Designing a nanobody against ribosomal protein uL18c

A glutamine sits on a helix of large ribosomal subunit protein uL18c, a polar side chain among alanines, an isoleucine and a leucine. This patch, bordered by charged residues, is the target site for a series of nanobody variants. All structures and binding outcomes here are computed rather than measured.

Target sequence: MKLTRKQATQRRHRRVRRKVFGTSERPRLAVFRSHQHIYAQIIDDTQHRTLAASSTLEPSVKNSELSSTSTCAASAIVGQLIAKKALEKGITQVVFDRGGKIYHGRVRTLAEAAREAGLQF

Starting nanobody: QGQLVESGGGLVQPGGSLRLSCADAGDTSFPYAKAWYRQAPGKERELVARINYIGDATYADFVKGRFTISRDNAKSTLYLQMNSLKPEDTAMYYCARSRRAGGPFDYWGQGTRVTVSA

A model of the two together, with the target as the first chain:
């Protein structure tokens, strides 16, 4: 089923404005947050490939001396980890995708830690 | 709060080694970045090395290769292994930490003196 020509154009325009797109040279740093965990991925959208991933489920976060995985402190560790993994692969520049979340709290803390660790965005 | 306590300084001959420690009895709920700074008489305080919670370290050019920063997160302790010491390394050495991700180093200890002379 196809939308009318006008409807299809409007939908494409709105989706392009909303969606962050990562390339091989500047992949997308995508963040997903649940009640108990935060996840980060470095994604090359031109190849539909995840180049690196980190989350509060990792042993290095679980084995940390932190009391909870749902905190800004845990998000800072994930930001440090995703940045380290990206830099090890030669990725220094990303486009940040907050996944529709407000740039605040755990999401902001992850991003600031990733920048401090050397990612540019 | 003055909860950072440095130790391990002393008098050592050129070419010698020292290991500095910094006990951090503060709140461990946040993964603070930590650093060693030093200040020689008549000079400004300068960064020696910094380390984030996951162990990534950065060194000032003058100490790279001779000093190693490390941390034990379970003990909340920061270390600086100093090898091949030179008279120019004579200074008061300070432990510092940040209070937030990407923030400045704004918590400091009182320092431990390192003297390198024959």
């Amino acid at each position: 089923m196809k939308l009318t020509r006008k409807q299809a154009t409007q939908r494409r325009h709105r989706r392009v404005r909303r969606k962050v797109f990562g390339t091989s040279e500047r992949p997308r740093l995508a963040v997903f947050r649940s009640h108990q965990h935060i996840y980060a991925q470095i994604i090359d959208d031109t190849q539909h490939r995840t180049l690196a991933a980190s989350s509060t489920l990792e042993p290095s976060v679980k084995n940390s001396e932190l009391s909870s995985t749902s905190t800004c402190a845990a998000s800072a560790i994930v930001g440090q980890l995703i940045a380290k993994k990206a830099l090890e692969k030669g990725i220094t520049q990303v486009v940040f995708d907050r996944g529709g979340k407000i740039y605040h709290g755990r999401v902001r803390t992850l991003a600031e830690a990733a920048r401090e660790a050397g990612l540019q965005f | 709060q003055g909860q950072l306590v440095e130790s391990g300084g002393g008098l050592v001959q050129p070419g010698g080694s020292l290991r500095l420690s910094c006990a951090d009895a503060g709140d461990t709920s946040f993964p603070y970045a930590k650093a060693w700074y030093r200040q020689a008489p008549g000079k400004e305080r300068e960064l020696v090395a910094r380390i984030n919670y996951i162990g990534d370290a950065t060194y000032a050019d003058f100490v790279k290769g001779r000093f190693t920063i490390s941390r034990d997160n379970a003990k909340s302790t920061l270390y600086l292994q100093m090898n091949s010491l030179k008279p120019e390394d004579t200074a008061m050495y300070y432990c510092a930490r940040s209070r937030r991700a990407g923030g400045p180093f704004d918590y400091w200890g009182q320092g431990t003196r390192v003297t390198v002379s024959a």

Numbering runs sequentially along each chain, not by an antibody scheme. In the nanobody's first binding loop, CDR1, Phe30 and Pro31 rest on target Ala73. In CDR2, Asn52 and Ile54 meet that glutamine, Gln80, while Tyr53 lies against target Ile77. CDR3 places Ala101 on target Ala113. Each variant is compared with its parent, the best design so far.

The likely effect of T28Y is that binding gets weaker. Thr28, in CDR1, has no steady contact with the target, and the variant cannot be placed with confidence, so contacts do not explain the loss.

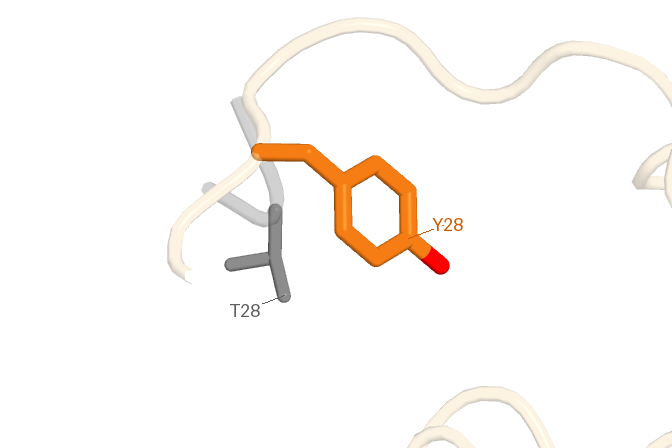
T28Y, with the old side chain gray and the new one orange; target residues, blue in these close-ups, are too distant to appear here. Here and below, any dashes link polar atoms that lie close in one sampled model; the text counts only contacts that most of the models share.

The Y53R variant is predicted to be a far weaker binder than the parent. Tyr53 lies against target Ile77 and hydrogen bonds to the backbone of target Glu65. Arginine yields no reliable pose, perhaps because a flexible, charged chain covers a nonpolar surface less well than a ring.

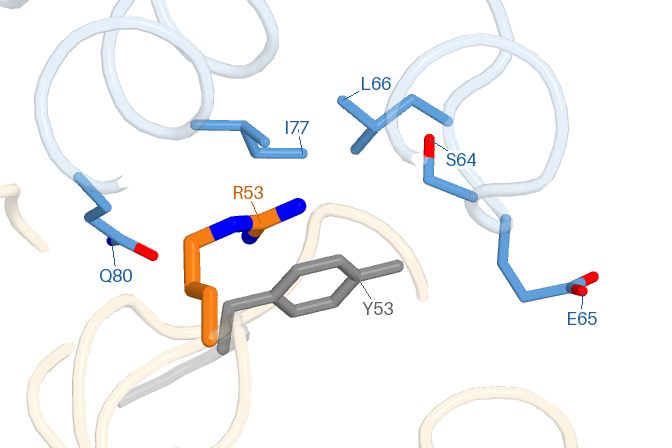
Y53R laid onto the parent's pose, near target Ser64, Glu65 and Ile77.

With Y53R/A101S, predicted binding deteriorates sharply relative to the parent. The tyrosine is gone again, and a polar serine replaces the CDR3 alanine that meets target Ala113. The pose is uncertain, and since Y53R alone is so costly, the serine's effect cannot be read.

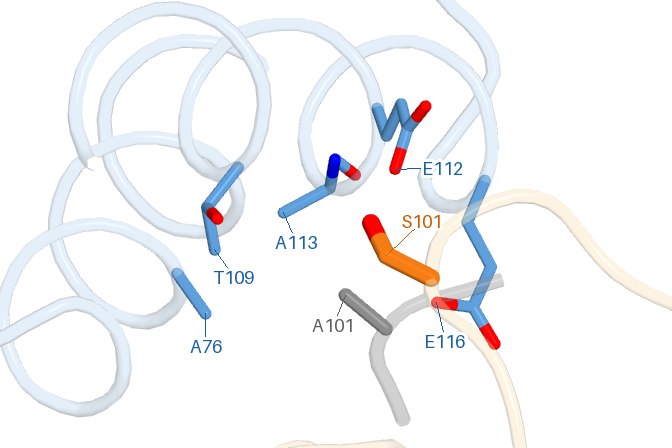
A101S beside target Glu112, Ala113 and Glu116.

Introduced into the parent, S29D/Y53I produces a large loss in modelled binding. Ser29, in CDR1, only grazes target Leu66 and Ala73. Isoleucine keeps position 53 hydrophobic but offers neither a ring nor a hydroxyl. No dependable pose emerges, and either replacement could contribute.

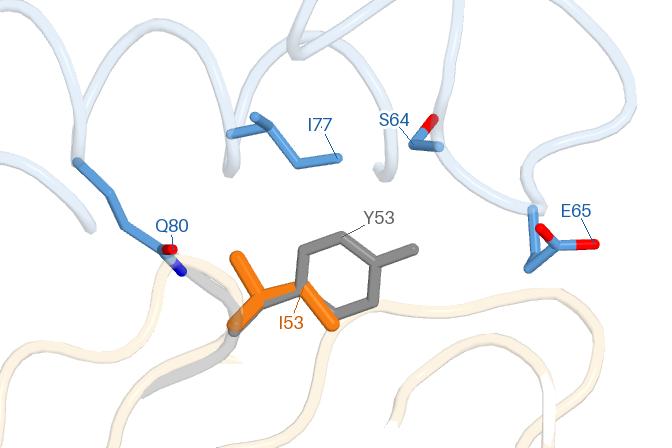
Y53I laid onto the parent's pose, near target Glu65, Ile77 and Gln80.

The predicted effect of D56E is reduced engagement of the target. Asp56, in CDR2, forms a salt bridge with target Lys84. Glutamate carries the same charge on a longer chain, yet leaves the pose unresolved, suggesting that side-chain length matters here.

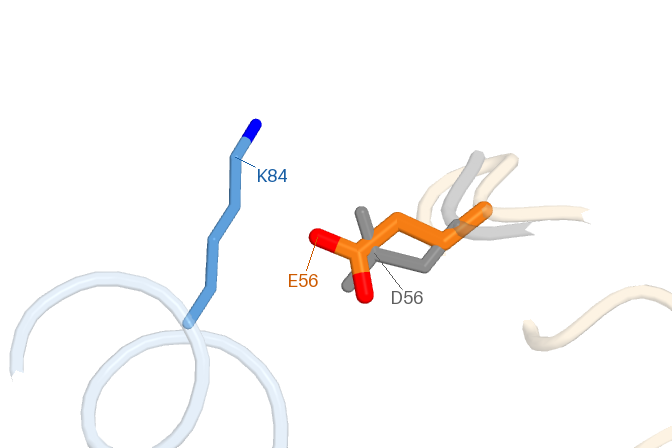
D56E beside target Lys84.

The likely effect of I54D/G102R is that binding gets much weaker. Ile54 nestles against target Gln80, Leu81 and Lys84, where aspartate would bring a charge onto largely nonpolar surface. Gly102, in CDR3, just brushes target Glu116, and arginine adds considerable bulk there. The new contacts are uncertain, and the two effects cannot be separated.

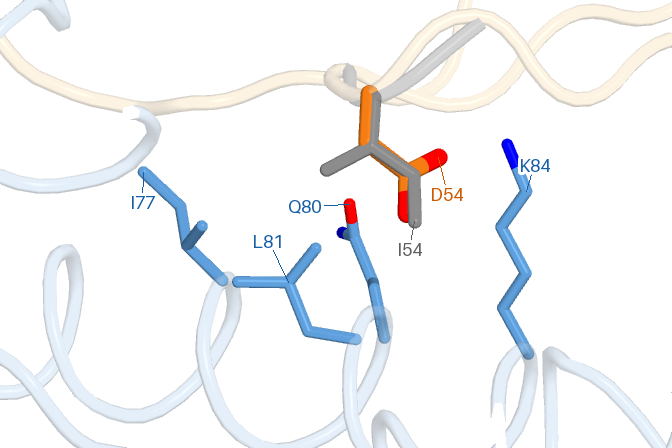
I54D laid onto the parent's pose, near target Gln80, Leu81 and Lys84.

The A101L variant is predicted to bind more strongly than the parent. Where alanine meets only target Ala113, leucine also reaches Glu112, probably filling spare room along that helix. Backbone hydrogen bonds appear too, from binder Pro31 to target Gln80 and from binder Gly102 to target Glu116. A101L is carried forward.

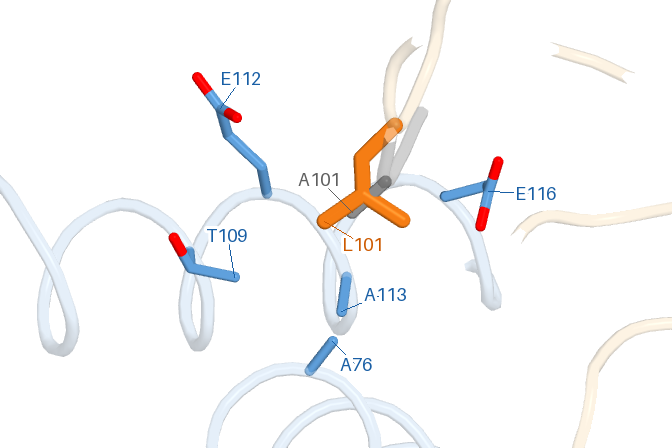
A101L among target Ala76, Thr109, Glu112 and Ala113.

With P31F/R100Q, computed binding deteriorates greatly relative to the new parent. Pro31 sits on target Ala73, Ala76 and Ile77, a snug spot that may not suit phenylalanine. Arg100, in CDR3, has no persistent target contact. The variant has no trustworthy pose, and the loss cannot be assigned to either replacement.

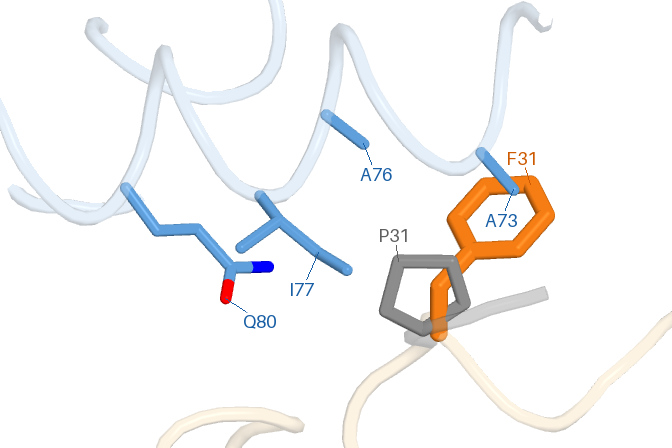
P31F beside target Ala73, Ala76, Ile77 and Gln80.

Introduced into the parent, Y53S produces a large loss in predicted binding. Tyr53 now rests against target Ser64 and Ile77. Serine keeps a hydroxyl but is presumably too short to span that space, and the variant's placement is unclear.

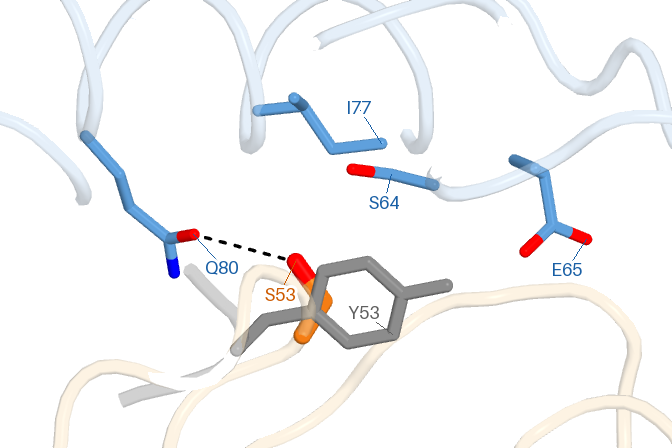
Y53S beside target Ser64, Glu65 and Ile77.

The predicted effect of D56T is improved engagement of the target. The salt bridge to target Lys84 disappears, with threonine only skimming the lysine, while binder Tyr53 gains a backbone hydrogen bond to target Gln80. Taken with D56E, this suggests that a compact residue that lets CDR2 settle matters more than a negative charge. D56T joins the parent.

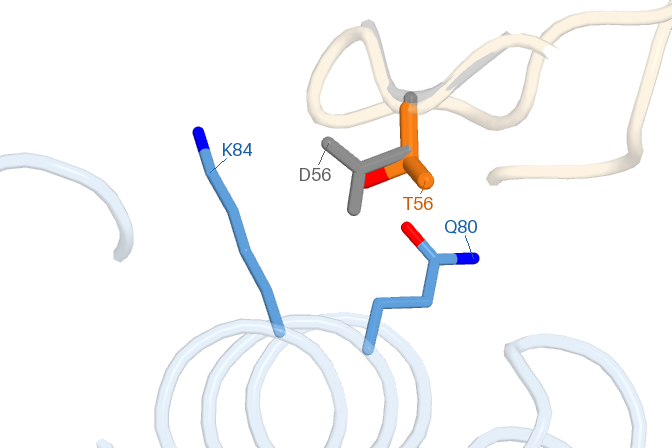
D56T beside target Gln80 and Lys84.

The likely effect of Y53N is that binding gets far weaker. In this parent, Tyr53 contacts target Ser64 and Ile77 and hydrogen bonds with Gln80 and the backbone of Glu65. Asparagine gives no convincing pose. It can form hydrogen bonds, but like the other replacements here it lacks the broad aromatic face that the site seems to favor.

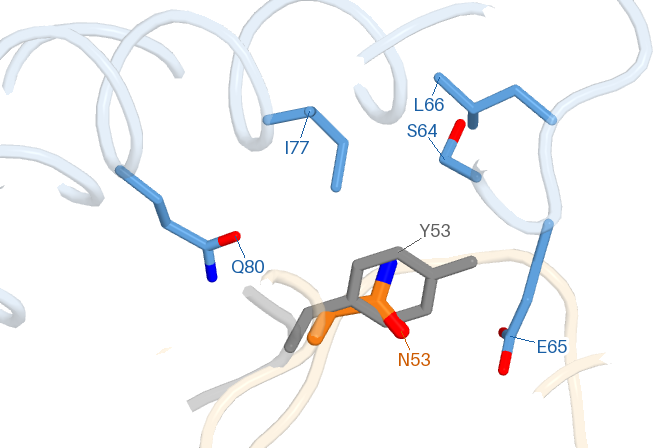
Y53N beside target Ser64, Glu65, Ile77 and Gln80.

The P31Y variant is expected to be a weaker binder than the parent. Tyrosine retains proline's contacts with target Ala73 and Ala76 and the backbone hydrogen bond to Gln80, but loses Ile77. Binder Phe30 shifts from target Cys72 to Leu66, and binder Gly102 loses its bond to target Glu116. The larger ring apparently unsettles the fit beyond its own position.

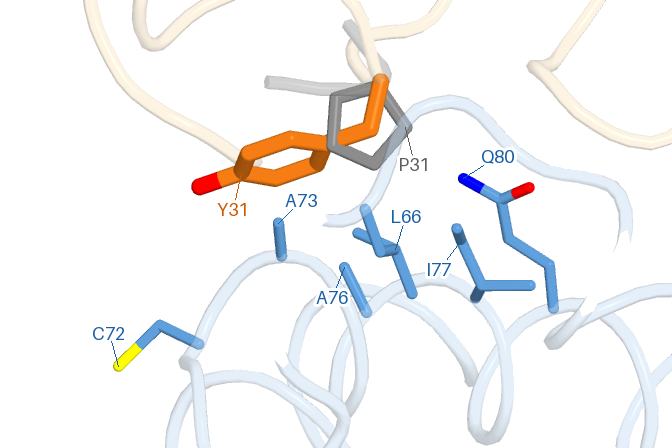
P31Y among target Cys72, Ala73, Ala76 and Ile77.

With S29L, predicted binding is essentially unchanged from the parent. Serine lightly touches target Leu66, Ser67 and Ala73, and leucine is just as loosely associated with Glu65 and Leu66. Extra hydrophobic surface seems to add little at this edge, and the parent keeps serine.

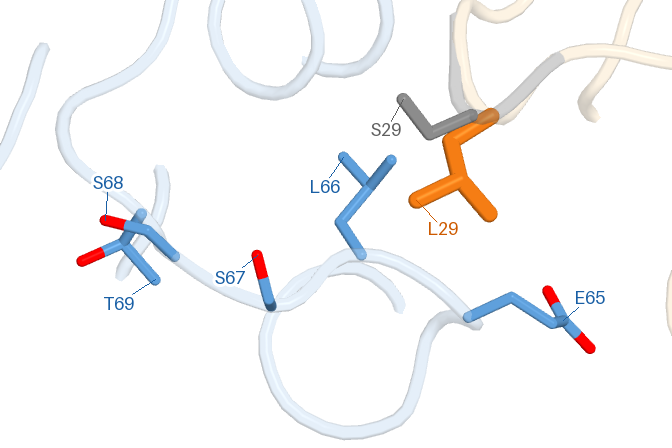
S29L near target Glu65, Leu66 and Ser67.

Introduced into the parent, L101I produces no real change in modelled binding. Isoleucine holds on to target Glu112 and Ala113 and adds Ala76, which binder Pro31 gives up. That looks like an even trade between similar hydrophobic side chains, and leucine stays.

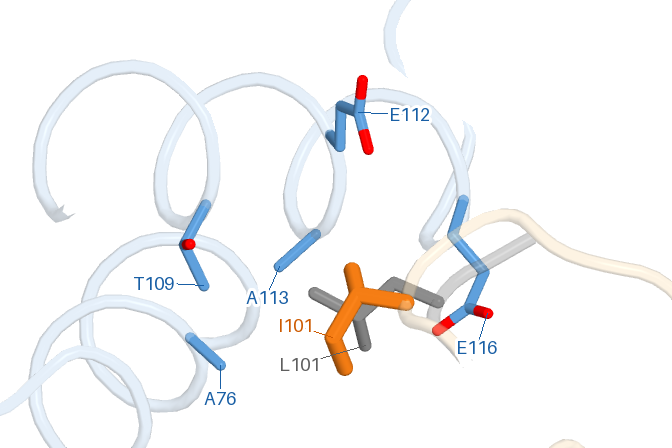
L101I among target Ala76, Glu112 and Ala113.

The predicted effect of P31G is greatly reduced engagement of the target. Glycine preserves the backbone hydrogen bond to target Gln80 but none of the packing on Ala73, Ala76 and Ile77. Binder Phe30 moves from target Cys72 and Ala73 to Glu65 and Leu66, and the bond from binder Gly102 to target Glu116 goes. Proline probably supplies both a compact nonpolar surface and stiffness for CDR1.

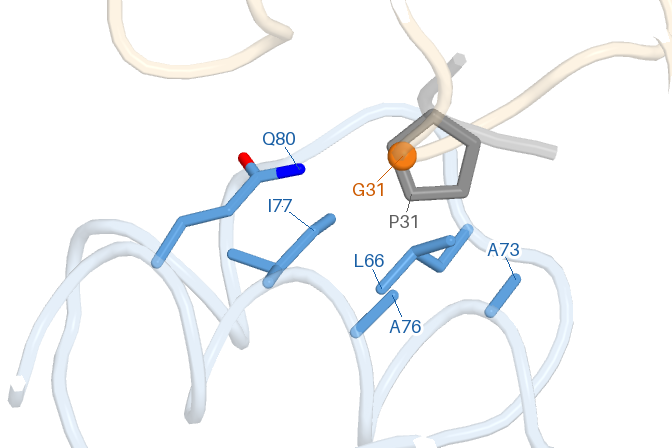
P31G beside target Ala73, Ala76, Ile77 and Gln80.

The likely effect of S98K is that binding gets stronger. Ser98, in CDR3, has no lasting target contact, whereas lysine lies against target Glu116 and forms a salt bridge with it. Binder Arg50 loses its own bridge to that glutamate, so the gain may reflect a better placed positive charge. S98K is carried forward.

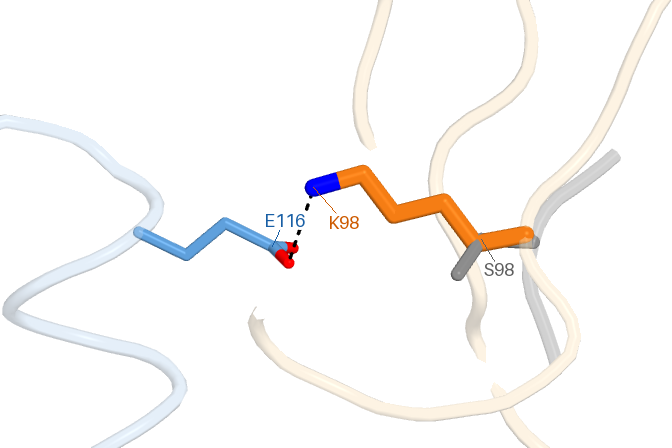
S98K beside target Glu116.

The R100G variant is predicted to bind far more weakly than the parent. Arg100 makes no stable contact with the target and the variant cannot be positioned reliably, so contacts offer no explanation. Glycine might loosen the loop that presents Lys98 and Leu101.

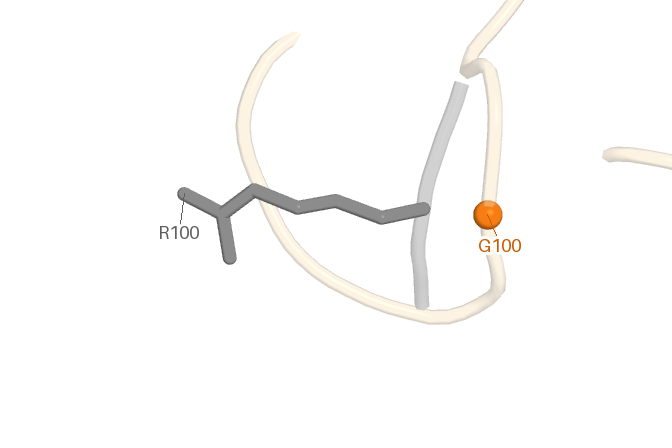
R100G laid onto the parent's pose, with no target residue close enough to draw.

With S29R/N52L, predicted binding improves relative to the parent. Leu52 keeps asparagine's contact with target Gln80 and extends to Ala117, while Arg29 remains peripheral, brushing target Glu65 as well as Leu66. Binder Arg50 gains a hydrogen bond to the backbone of target Glu116, and binder Pro31 slips off target Ala76. Added nonpolar packing is a plausible cause, but neither replacement is tested alone. Both are kept.

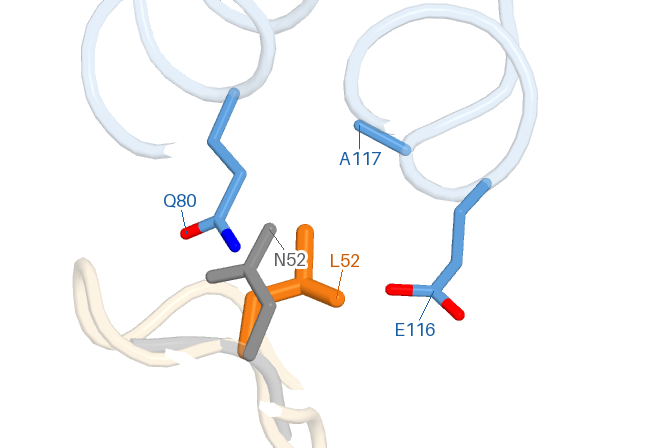
N52L among target Gln80, Glu116 and Ala117.

The best design in the series carries S29R/N52L/D56T/S98K/A101L. It is predicted to bind far better than the starting nanobody, with a confidently modelled interface.

Final sequence: QGQLVESGGGLVQPGGSLRLSCADAGDTRFPYAKAWYRQAPGKERELVARILYIGTATYADFVKGRFTISRDNAKSTLYLQMNSLKPEDTAMYYCARKRRLGGPFDYWGQGTRVTVSA

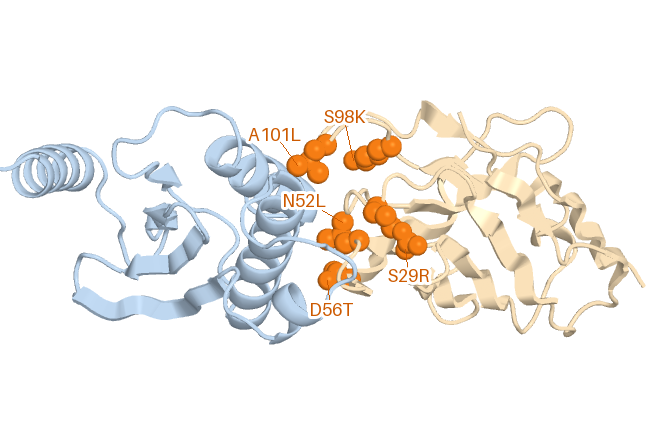
The final complex, with the target pale blue, the nanobody pale orange and side chains that differ from the start as orange spheres.

Against this target, the predictions favor close nonpolar packing along the helices, with backbone hydrogen bonds from binder positions 31, 53 and 54 to target Gln80. In CDR1, that means Phe30 over target Cys72, Ala73 and Ala76, and a compact, rigid Pro31 against Ala73 and Ile77. In CDR2, it means aromatic Tyr53 on target Ser64 and Ile77, hydrophobic Ile54 at target Leu81, and a small neutral residue at 56. Leu52 fits by target Ala117, though positions 52 and 54 are changed only alongside others. CDR3 does best with leucine or isoleucine at 101, over target Glu112 and Ala113, and a lysine at 98 to pair with target Glu116.

The predictions argue against giving up the binder's ring at 53, putting glycine or a bulky aromatic at 31, lengthening the acid at 56 and, less certainly, placing a charge at 54. They also favor keeping the binder's Thr28 and Arg100, even though neither holds the target directly.